This tutorial follows a small designed protein, a minibinder of 94 residues, as it is altered one residue at a time against a ferrous iron transporter FeoA-like domain-containing protein from Comamonadaceae. FeoA proteins are small partners of a bacterial system that takes up ferrous iron. Everything here, structures and outcomes alike, is computed; no binding has been measured in the laboratory.

The target's sequence: MLTNLNQATVRQWHRIAAHSAHHPRLLELGFLPLENVRVLQRSWFKTGALVVQVGDAVFGLRPDEAVQIEVHPHHEALAEPIAA

The starting design: SGVEIEDFAIRYNPKTGLVIVKLLLRDLKTGELRELVIPLLVKAKRISEKIKEEIKQAIKKAVKSWPPATEEDADRIAGFIADLVKELIEIAHQ

Structure prediction before any mutation:
């Protein structure tokens, strides 16, 4: 089910949707299509900022940034490759 | 008075052990911004409480180098970042 990073379940791995249309700055930080991403904490400073992991990096994201990033839940059963 | 985190980034290279912490701090009194770049070399793949404390103290020293930051601010910010560095390193080696 498609959602956005601002509404993603905390500490659950997600995968960035192939066609997520988020701001180029977020692409430059490493929020690339099909990349694994996870919200570590919500609302820890200022106005509800999120602590987000993407790959081997952690960033603080504002809600208006996180909402741009479309994601799918990355369940273990769905993460297994399809043979062939 | 004091300071608060405006923005931050932590990047970890698991092959070299290099951690780069970038902090953007805001002086709550004046609105002035200060960027700190804190390179750390962490070879351990499991972060003991002793290693985490060393990471914290390095970050705390950097935050305290900017006069608007109080001891309390530096301790709080450094603790927050050190916890994230520990988690990032340990996840990378699961």
């Amino acid at each position: 089910m498609l959602t956005n990073l601002n509404q993603a379940t905390v500490r659950q791995w997600h995968r960035i949707a192939a066609h997520s249309a988020h701001h180029p700055r977020l692409l430059e930080l490493g929020f690339l299509p099909l990349e694994n991403v996870r919200v570590l904490q919500r609302s820890w400073f200022k106005t509800g900022a999120l602590v987000v992991q993407v790959g081997d990096a952690v960033f603080g994201l504002r809600p208006d940034e996180a909402v741009q990033i479309e994601v799918h839940p990355h369940h273990e059963a769905l993460a297994e490759p399809i043979a062939a | 008075s004091g300071v608060e985190i405006e923005d931050f980034a932590i990047r970890y290279n698991p092959k070299t052990g290099l951690v780069i912490v970038k902090l953007l701090l805001r002086d709550l009194k004046t609105g002035e911004l200060r960027e700190l770049v804190i390179p750390l070399l962490v070879k351990a793949k499991r972060i003991s409480e002793k290693i985490k404390e060393e990471i914290k103290q390095a970050i705390k020293k950097a935050v305290k180098s900017w006069p608007p930051a109080t001891e309390e601010d530096a301790d709080r910010i450094a603790g927050f970042i050190a916890d994230l560095v520990k988690e990032l390193i340990e996840i990378a080696h699961q």

In its modelled pose, the starting design lays its first strand against the target, with its second helix alongside. On the strand, the binder's Phe8 sits among the target's Trp44, Val51, Val58, Phe59 and Gly60, while the backbones of Phe8, Ile10 and Tyr12 hydrogen-bond to those of the target's Gly60, Val58 and Asp56. On the helix, Phe80 and Leu84 meet the target's Val51, and Leu88 covers Gln53, Asp56, Ala57 and Val58. Charge helps at the edges: the binder's Asp7 pairs with the target's Arg25, and the binder's Glu87 with the target's Arg11. This design is the first template. Each candidate changes the current template, and replaces it only if predicted to be better.

Tyr12 lies on strand 1 of the binder. What happens if its large aromatic ring gives way to a shorter, negatively charged side chain, Tyr12Glu? Predicted affinity is essentially unchanged, and the template stays as it is. The backbone hydrogen bond to the target's Asp56 survives, but the new acid now sits close to that aspartate. Like charges repel, which probably offsets anything gained elsewhere, such as new contacts from the binder's Ile91 to the target's Trp13 and Arg38.

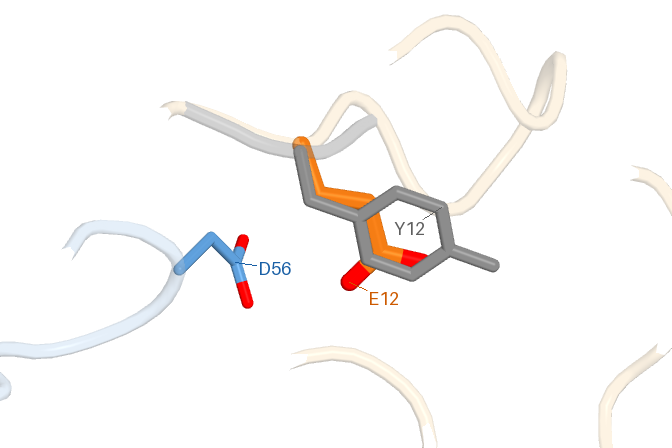
Close-up of Tyr12Glu, with the old side chain in gray, the new one in orange and the target's Asp56 in blue. These views use one predicted model apiece and draw its polar contacts as dashes; some don't hold up in repeat predictions, and the text doesn't count them.

Can a change of shape alone matter? Leu84, on helix 2, becomes its isomer in Leu84Ile. The model says yes: this candidate is predicted to improve binding, and it becomes the template. Leucine touches the target's Val51; isoleucine touches both Val51 and Val58. The likely benefit is a better fit between greasy side chains, even though the binder's Leu88 loses its contact with the target's Ala57.

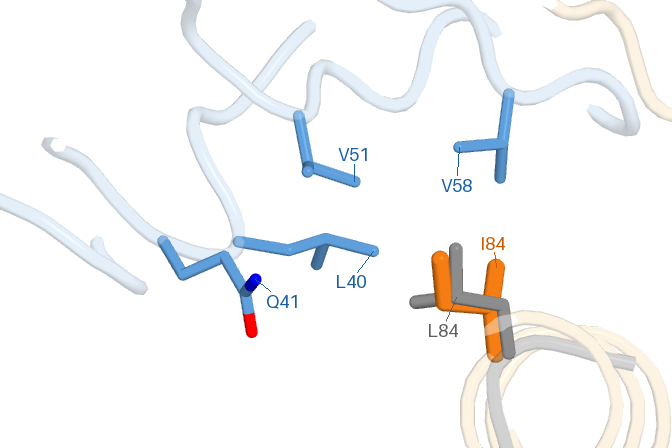
Close-up of Leu84Ile beside the target's Leu40, Gln41, Val51 and Val58.

If greasy contact is useful, would more of it help on strand 1? The next candidate is Ile10Phe. It is far less likely to bind, by the model, so the template keeps Ile10. Before the change, this residue's backbone hydrogen-bonds to that of the target's Val58; afterwards, the prediction no longer settles on a dependable arrangement. The larger ring may simply not fit, though without a reliable pose that remains a guess.

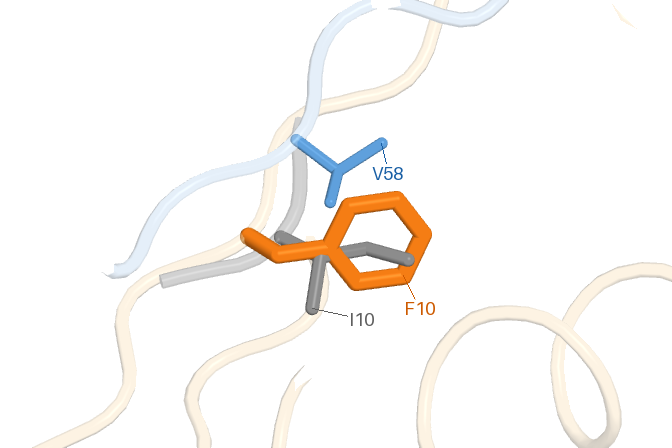
Close-up of Ile10Phe laid onto the earlier design's pose, with the target's Val58.

Now consider Glu87 on helix 2. What does the binder do with a broad aromatic there instead of an acid, as in Glu87Trp? Binding is predicted to be severely impaired, and the replacement is dropped. In the template, Glu87 forms salt bridges with the target's Arg11 and Arg38. Tryptophan cannot form them, and is also much bulkier; either could be at fault, since the model offers no trustworthy pose to decide between them.

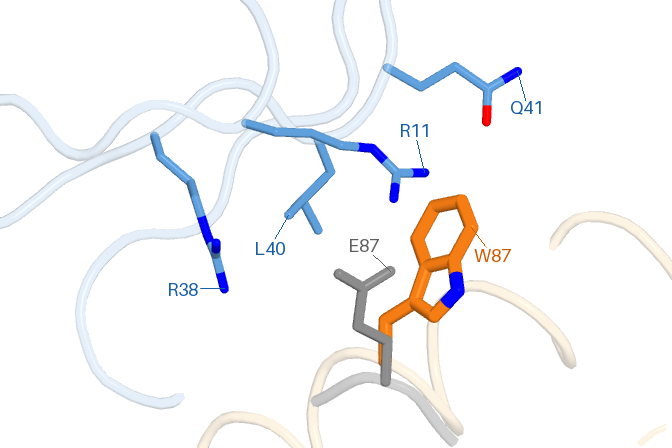
Close-up of Glu87Trp with the target's Arg11, Arg38, Leu40 and Gln41.

Return to position 12, where the template still has tyrosine. What if the new side chain is long and positively charged, Tyr12Arg? Predicted affinity is higher, and this candidate becomes the template, joining Leu84Ile. The backbone hydrogen bond to the target's Asp56 remains, and the arginine adds a salt bridge to the same residue. Opposite charges attract, which plausibly outweighs the loss of the backbone hydrogen bond between the binder's Phe8 and the target's Gly60.

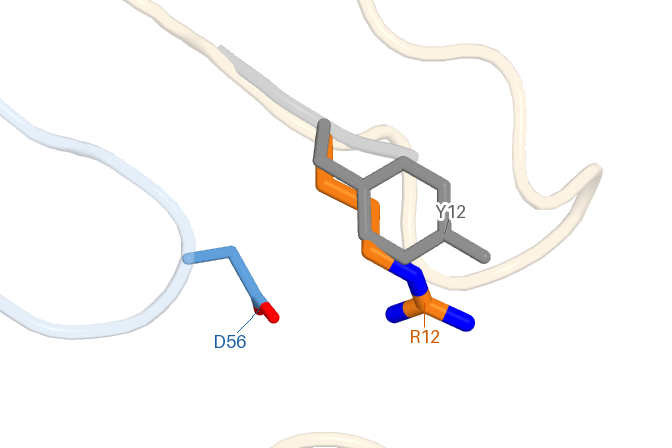
Close-up of Tyr12Arg with the target's Asp56.

Near the start of strand 1 sits Glu4. Does trading its charge for a flexible, greasy side chain, Glu4Met, change anything? Hardly: the model rates the two about equally, and the template is kept. Glutamate rests against the target's Phe45, whereas methionine makes no lasting contact with the target. The old contact was probably contributing little.

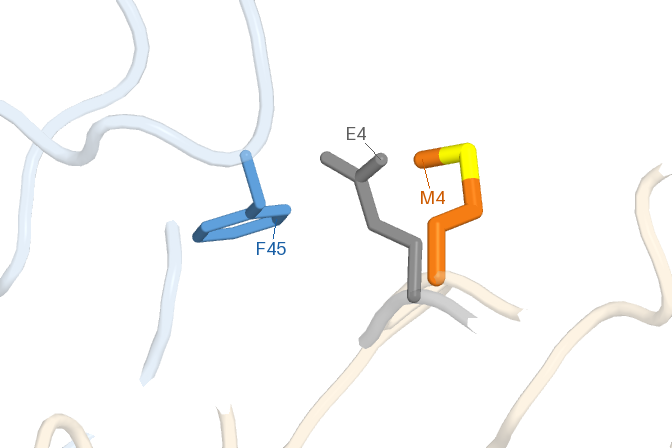
Close-up of Glu4Met with the target's Phe45.

How much does an aromatic ring matter at position 80, on helix 2? Phe80Val puts a much smaller side chain there. Predicted affinity is far lower, so Phe80 stays in the template. Phenylalanine reaches the target's Trp44, Phe45 and Val51; valine still touches the first two but no longer Val51. The smaller side chain probably leaves part of this greasy patch unfilled.

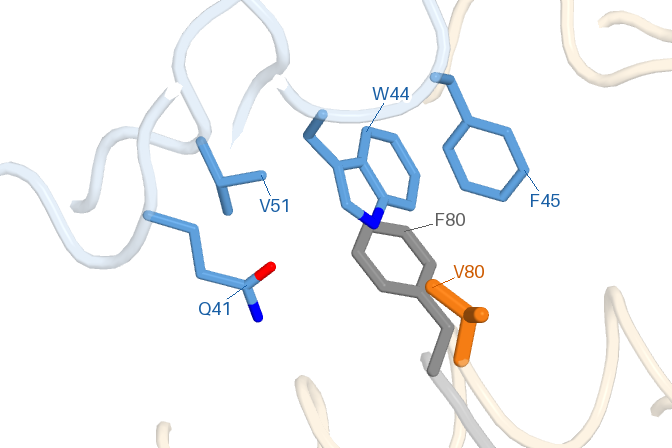
Close-up of Phe80Val with the target's Gln41, Trp44, Phe45 and Val51.

Farther along helix 2 is Ile91. Would a small polar side chain do better or worse than this greasy one? The candidate is Ile91Ser. It is predicted to improve binding, and it joins Leu84Ile and Tyr12Arg in the template. Isoleucine lies against the target's Arg38, while serine hydrogen-bonds to the target's Gln53. A polar partner for a polar residue is a reasonable explanation, although the binder's Phe8 gives up its contact with the target's Trp44.

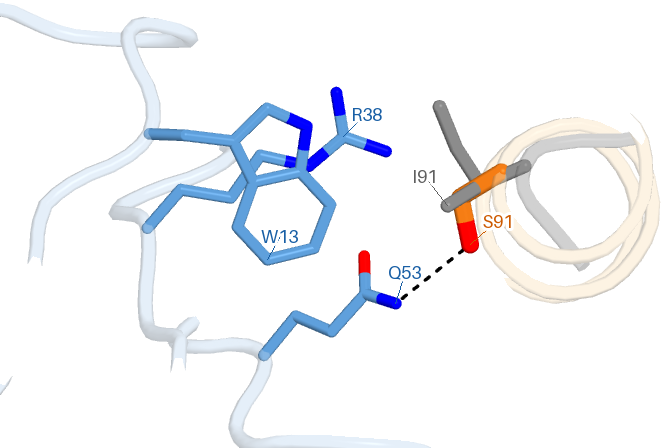
Close-up of Ile91Ser with the target's Trp13, Arg38 and Gln53.

What if Phe8, on strand 1, is cut back almost to nothing, as in Phe8Ala? The model predicts weaker binding, and the template is unchanged. Phenylalanine touches the target's Phe45, Val51, Val58, Phe59 and Gly60; alanine touches only Trp44. Lost greasy surface is the likely cause, and a regained contact between the binder's Leu88 and the target's Ala57 does not make up for it.

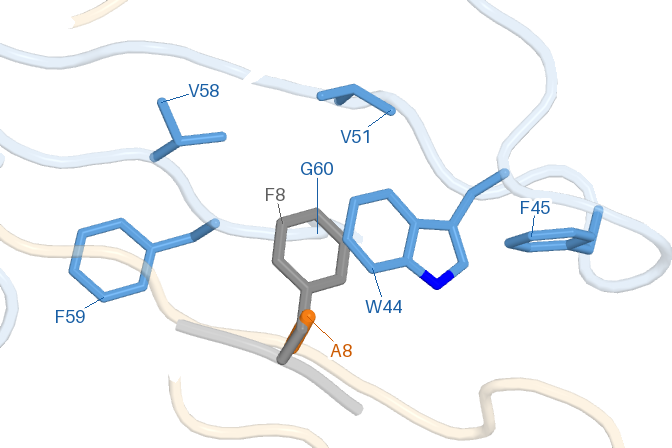
Close-up of Phe8Ala with the target's Trp44, Phe45, Val51, Val58, Phe59 and Gly60.

Leu88, on helix 2, has both greasy and polar neighbors. Could a side chain that is aromatic and also carries a hydroxyl, Leu88Tyr, serve them all? By the model, this candidate is far less likely to bind, and leucine remains. Yet tyrosine keeps the contacts with the target's Gln53, Asp56 and Val58, and its side chain adds a hydrogen bond to the backbone of Asp56. The binder's Glu87 does lose its salt bridge with the target's Arg38, but the contacts don't clearly account for so large a drop.

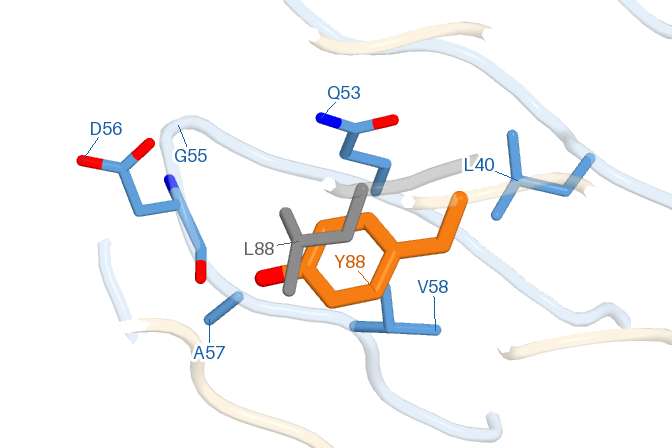
Close-up of Leu88Tyr with the target's Leu40, Gln53, Gly55, Asp56, Ala57 and Val58.

Position 91 now holds serine. Can the largest aromatic side chain match it, in Ser91Trp? It roughly does: predicted affinity is about level, so the template keeps its serine. The hydrogen bond to the target's Gln53 disappears, and tryptophan instead lies against the target's Trp13, Gly55 and Asp56. The broad new contact probably compensates for the lost polar one.

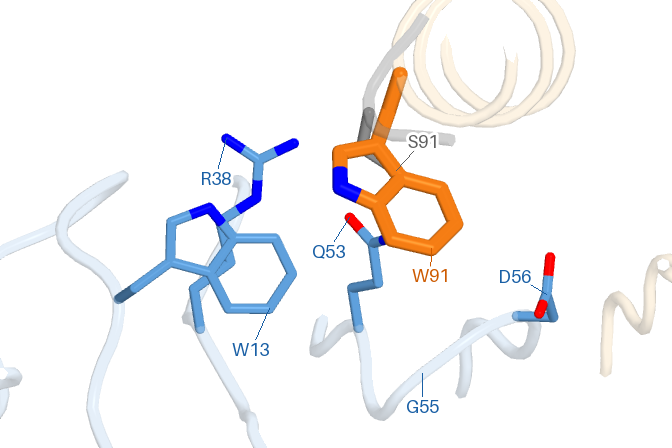
Close-up of Ser91Trp with the target's Trp13, Arg38, Gln53, Gly55 and Asp56.

Is a mid-sized greasy side chain enough at position 8? Phe8Val tests the idea. Binding is predicted to be impaired, and Phe8 is retained. Valine preserves the backbone hydrogen bond to the target's Gly60, but its side chain touches only Trp44, missing the rest of the patch that phenylalanine covers. As with alanine, too little greasy surface is the likely problem.

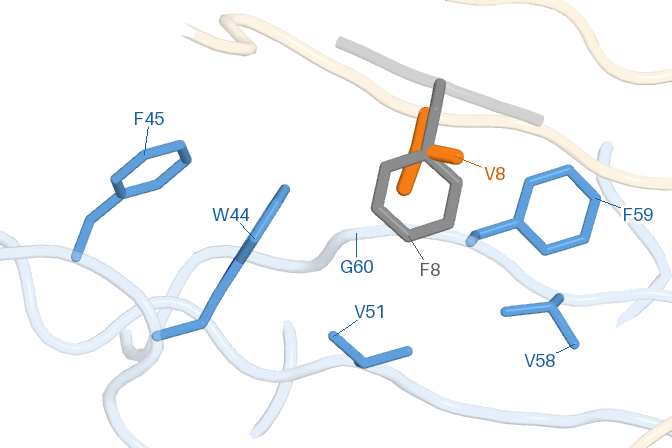
Close-up of Phe8Val with the target's Trp44, Phe45, Val51, Val58, Phe59 and Gly60.

What if Glu87 loses its charge without gaining bulk, as in Glu87Val? The predicted outcome barely moves, and the template stands. Both salt bridges, to the target's Arg11 and Arg38, vanish, while valine settles against the target's Leu40. That greasy contact may be a fair exchange for the lost charge pairing.

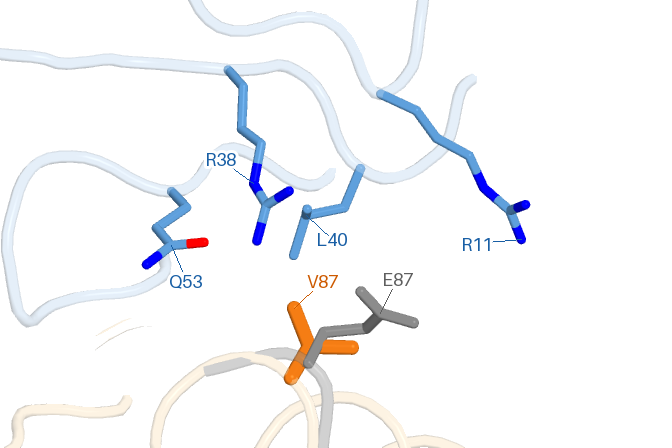
Close-up of Glu87Val with the target's Arg11, Arg38, Leu40 and Gln53.

Glu87Trp was tried on an earlier template. Does it fare differently now that the template also carries Tyr12Arg and Ile91Ser? It is still predicted to impair binding, though less drastically, and is not kept. This time there is a pose to read: tryptophan lies against the target's Arg11, Arg38 and Leu40, in place of glutamate's salt bridges to the two arginines. Since valine also gives up those bridges at no clear cost, tryptophan's bulk is the likelier culprit.

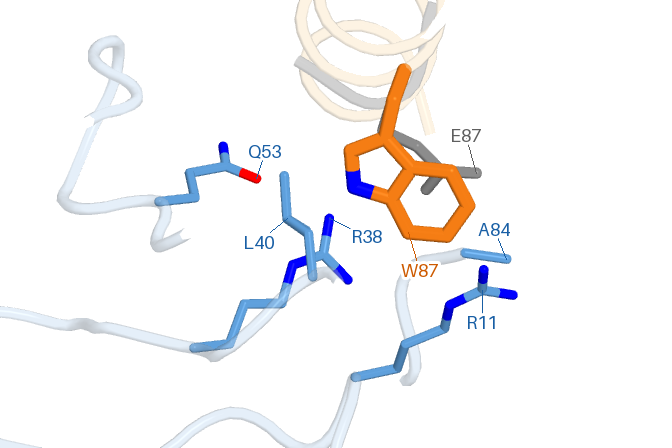
Close-up of Glu87Trp on the later template, with the target's Arg11, Arg38, Leu40, Gln53 and Ala84.

Leu18 lies on strand 2 of the binder. Does adding a positive charge there, Leu18Arg, matter? The model sees no real difference, and the template is left alone. Neither leucine nor arginine makes a lasting contact with the target, which fits the flat result.

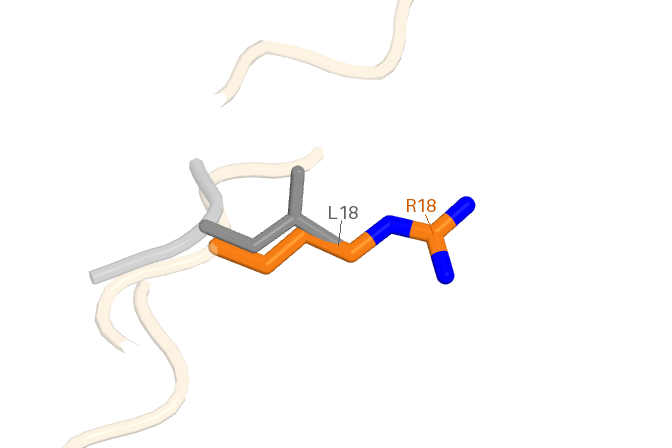
Close-up of Leu18Arg, with no target residue near enough to be drawn.

Position 91 has now held isoleucine, serine and tryptophan. How would a long, flexible, greasy side chain do, in Ser91Met? Predicted affinity is lower, and serine stays. Methionine trades the hydrogen bond to the target's Gln53 for contact with the target's Arg38, the same neighbor that isoleucine had. A greasy side chain against a charged one is probably the poorer match.

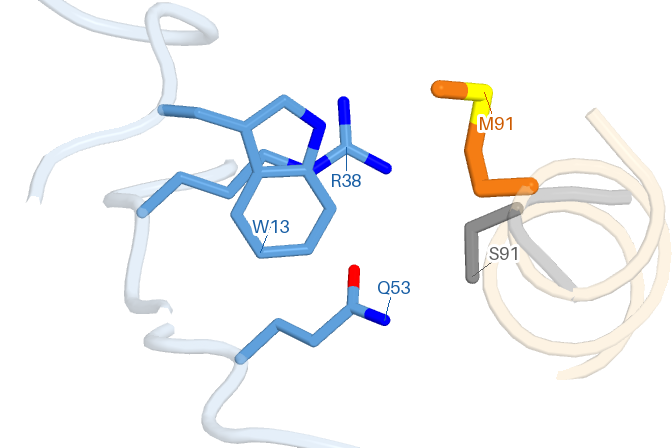
Close-up of Ser91Met with the target's Trp13, Arg38 and Gln53.

Finally, Ala9 is a tiny residue on strand 1. Is there room for a large aromatic one, Ala9Tyr? The candidate is less likely to bind, by the model, and alanine is kept. Tyrosine does gain the target's Ala57 while holding on to Phe59. Nearby, however, the binder's Arg12 loses its salt bridge with the target's Asp56, and the binder's Arg11 shifts from Phe59 to Ala57. The added bulk probably disturbs its neighbors.

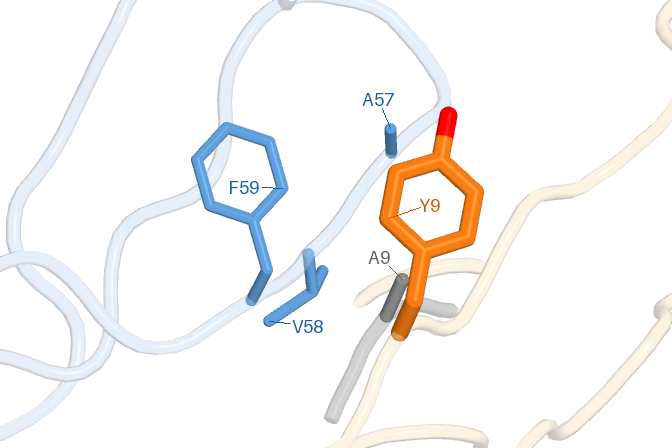
Close-up of Ala9Tyr with the target's Ala57, Val58 and Phe59.

The best design is therefore the template carrying Leu84Ile, Tyr12Arg and Ile91Ser. It is predicted to bind far better than the starting design, in a pose the model holds with confidence.

The final design: SGVEIEDFAIRRNPKTGLVIVKLLLRDLKTGELRELVIPLLVKAKRISEKIKEEIKQAIKKAVKSWPPATEEDADRIAGFIADIVKELIESAHQ

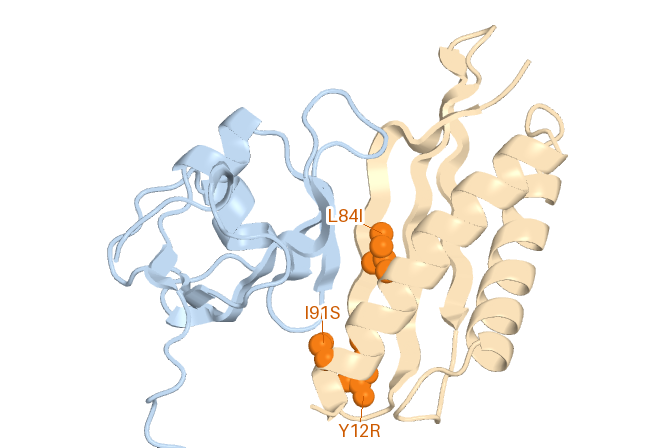
The whole final complex, with the target in pale blue, the binder in pale orange and the side chains that differ from the start as orange spheres.

What, then, does this target want from a binder? The predictions favor a greasy core flanked by well-matched polar contacts. At the core, positions 8 and 80 call for phenylalanine, which covers the patch around the target's Phe45 and Val51; every smaller side chain tried there does worse. Position 84 favors isoleucine over leucine, and position 88 favors leucine over tyrosine, for reasons the contacts leave open.

Along strand 1, bulk is a risk: phenylalanine at position 10 and tyrosine at position 9 both do worse than the smaller residues they replace. At position 12, the target's Asp56 favors a positive charge, while a negative one brings no gain.

On helix 2, position 91 favors serine, near the target's Gln53. Tryptophan is tolerated, but isoleucine and methionine, both resting on the target's Arg38, do less well. At position 87, glutamate and valine are rated about equally, so its salt bridges look optional, whereas tryptophan is best avoided. Positions 4 and 18 appear to matter little, at least for the single replacement tried at each. In short, the predictions favor filling the greasy patch with aromatic rings, answering Asp56 with positive charge, and keeping large side chains out of the tight places along the strand.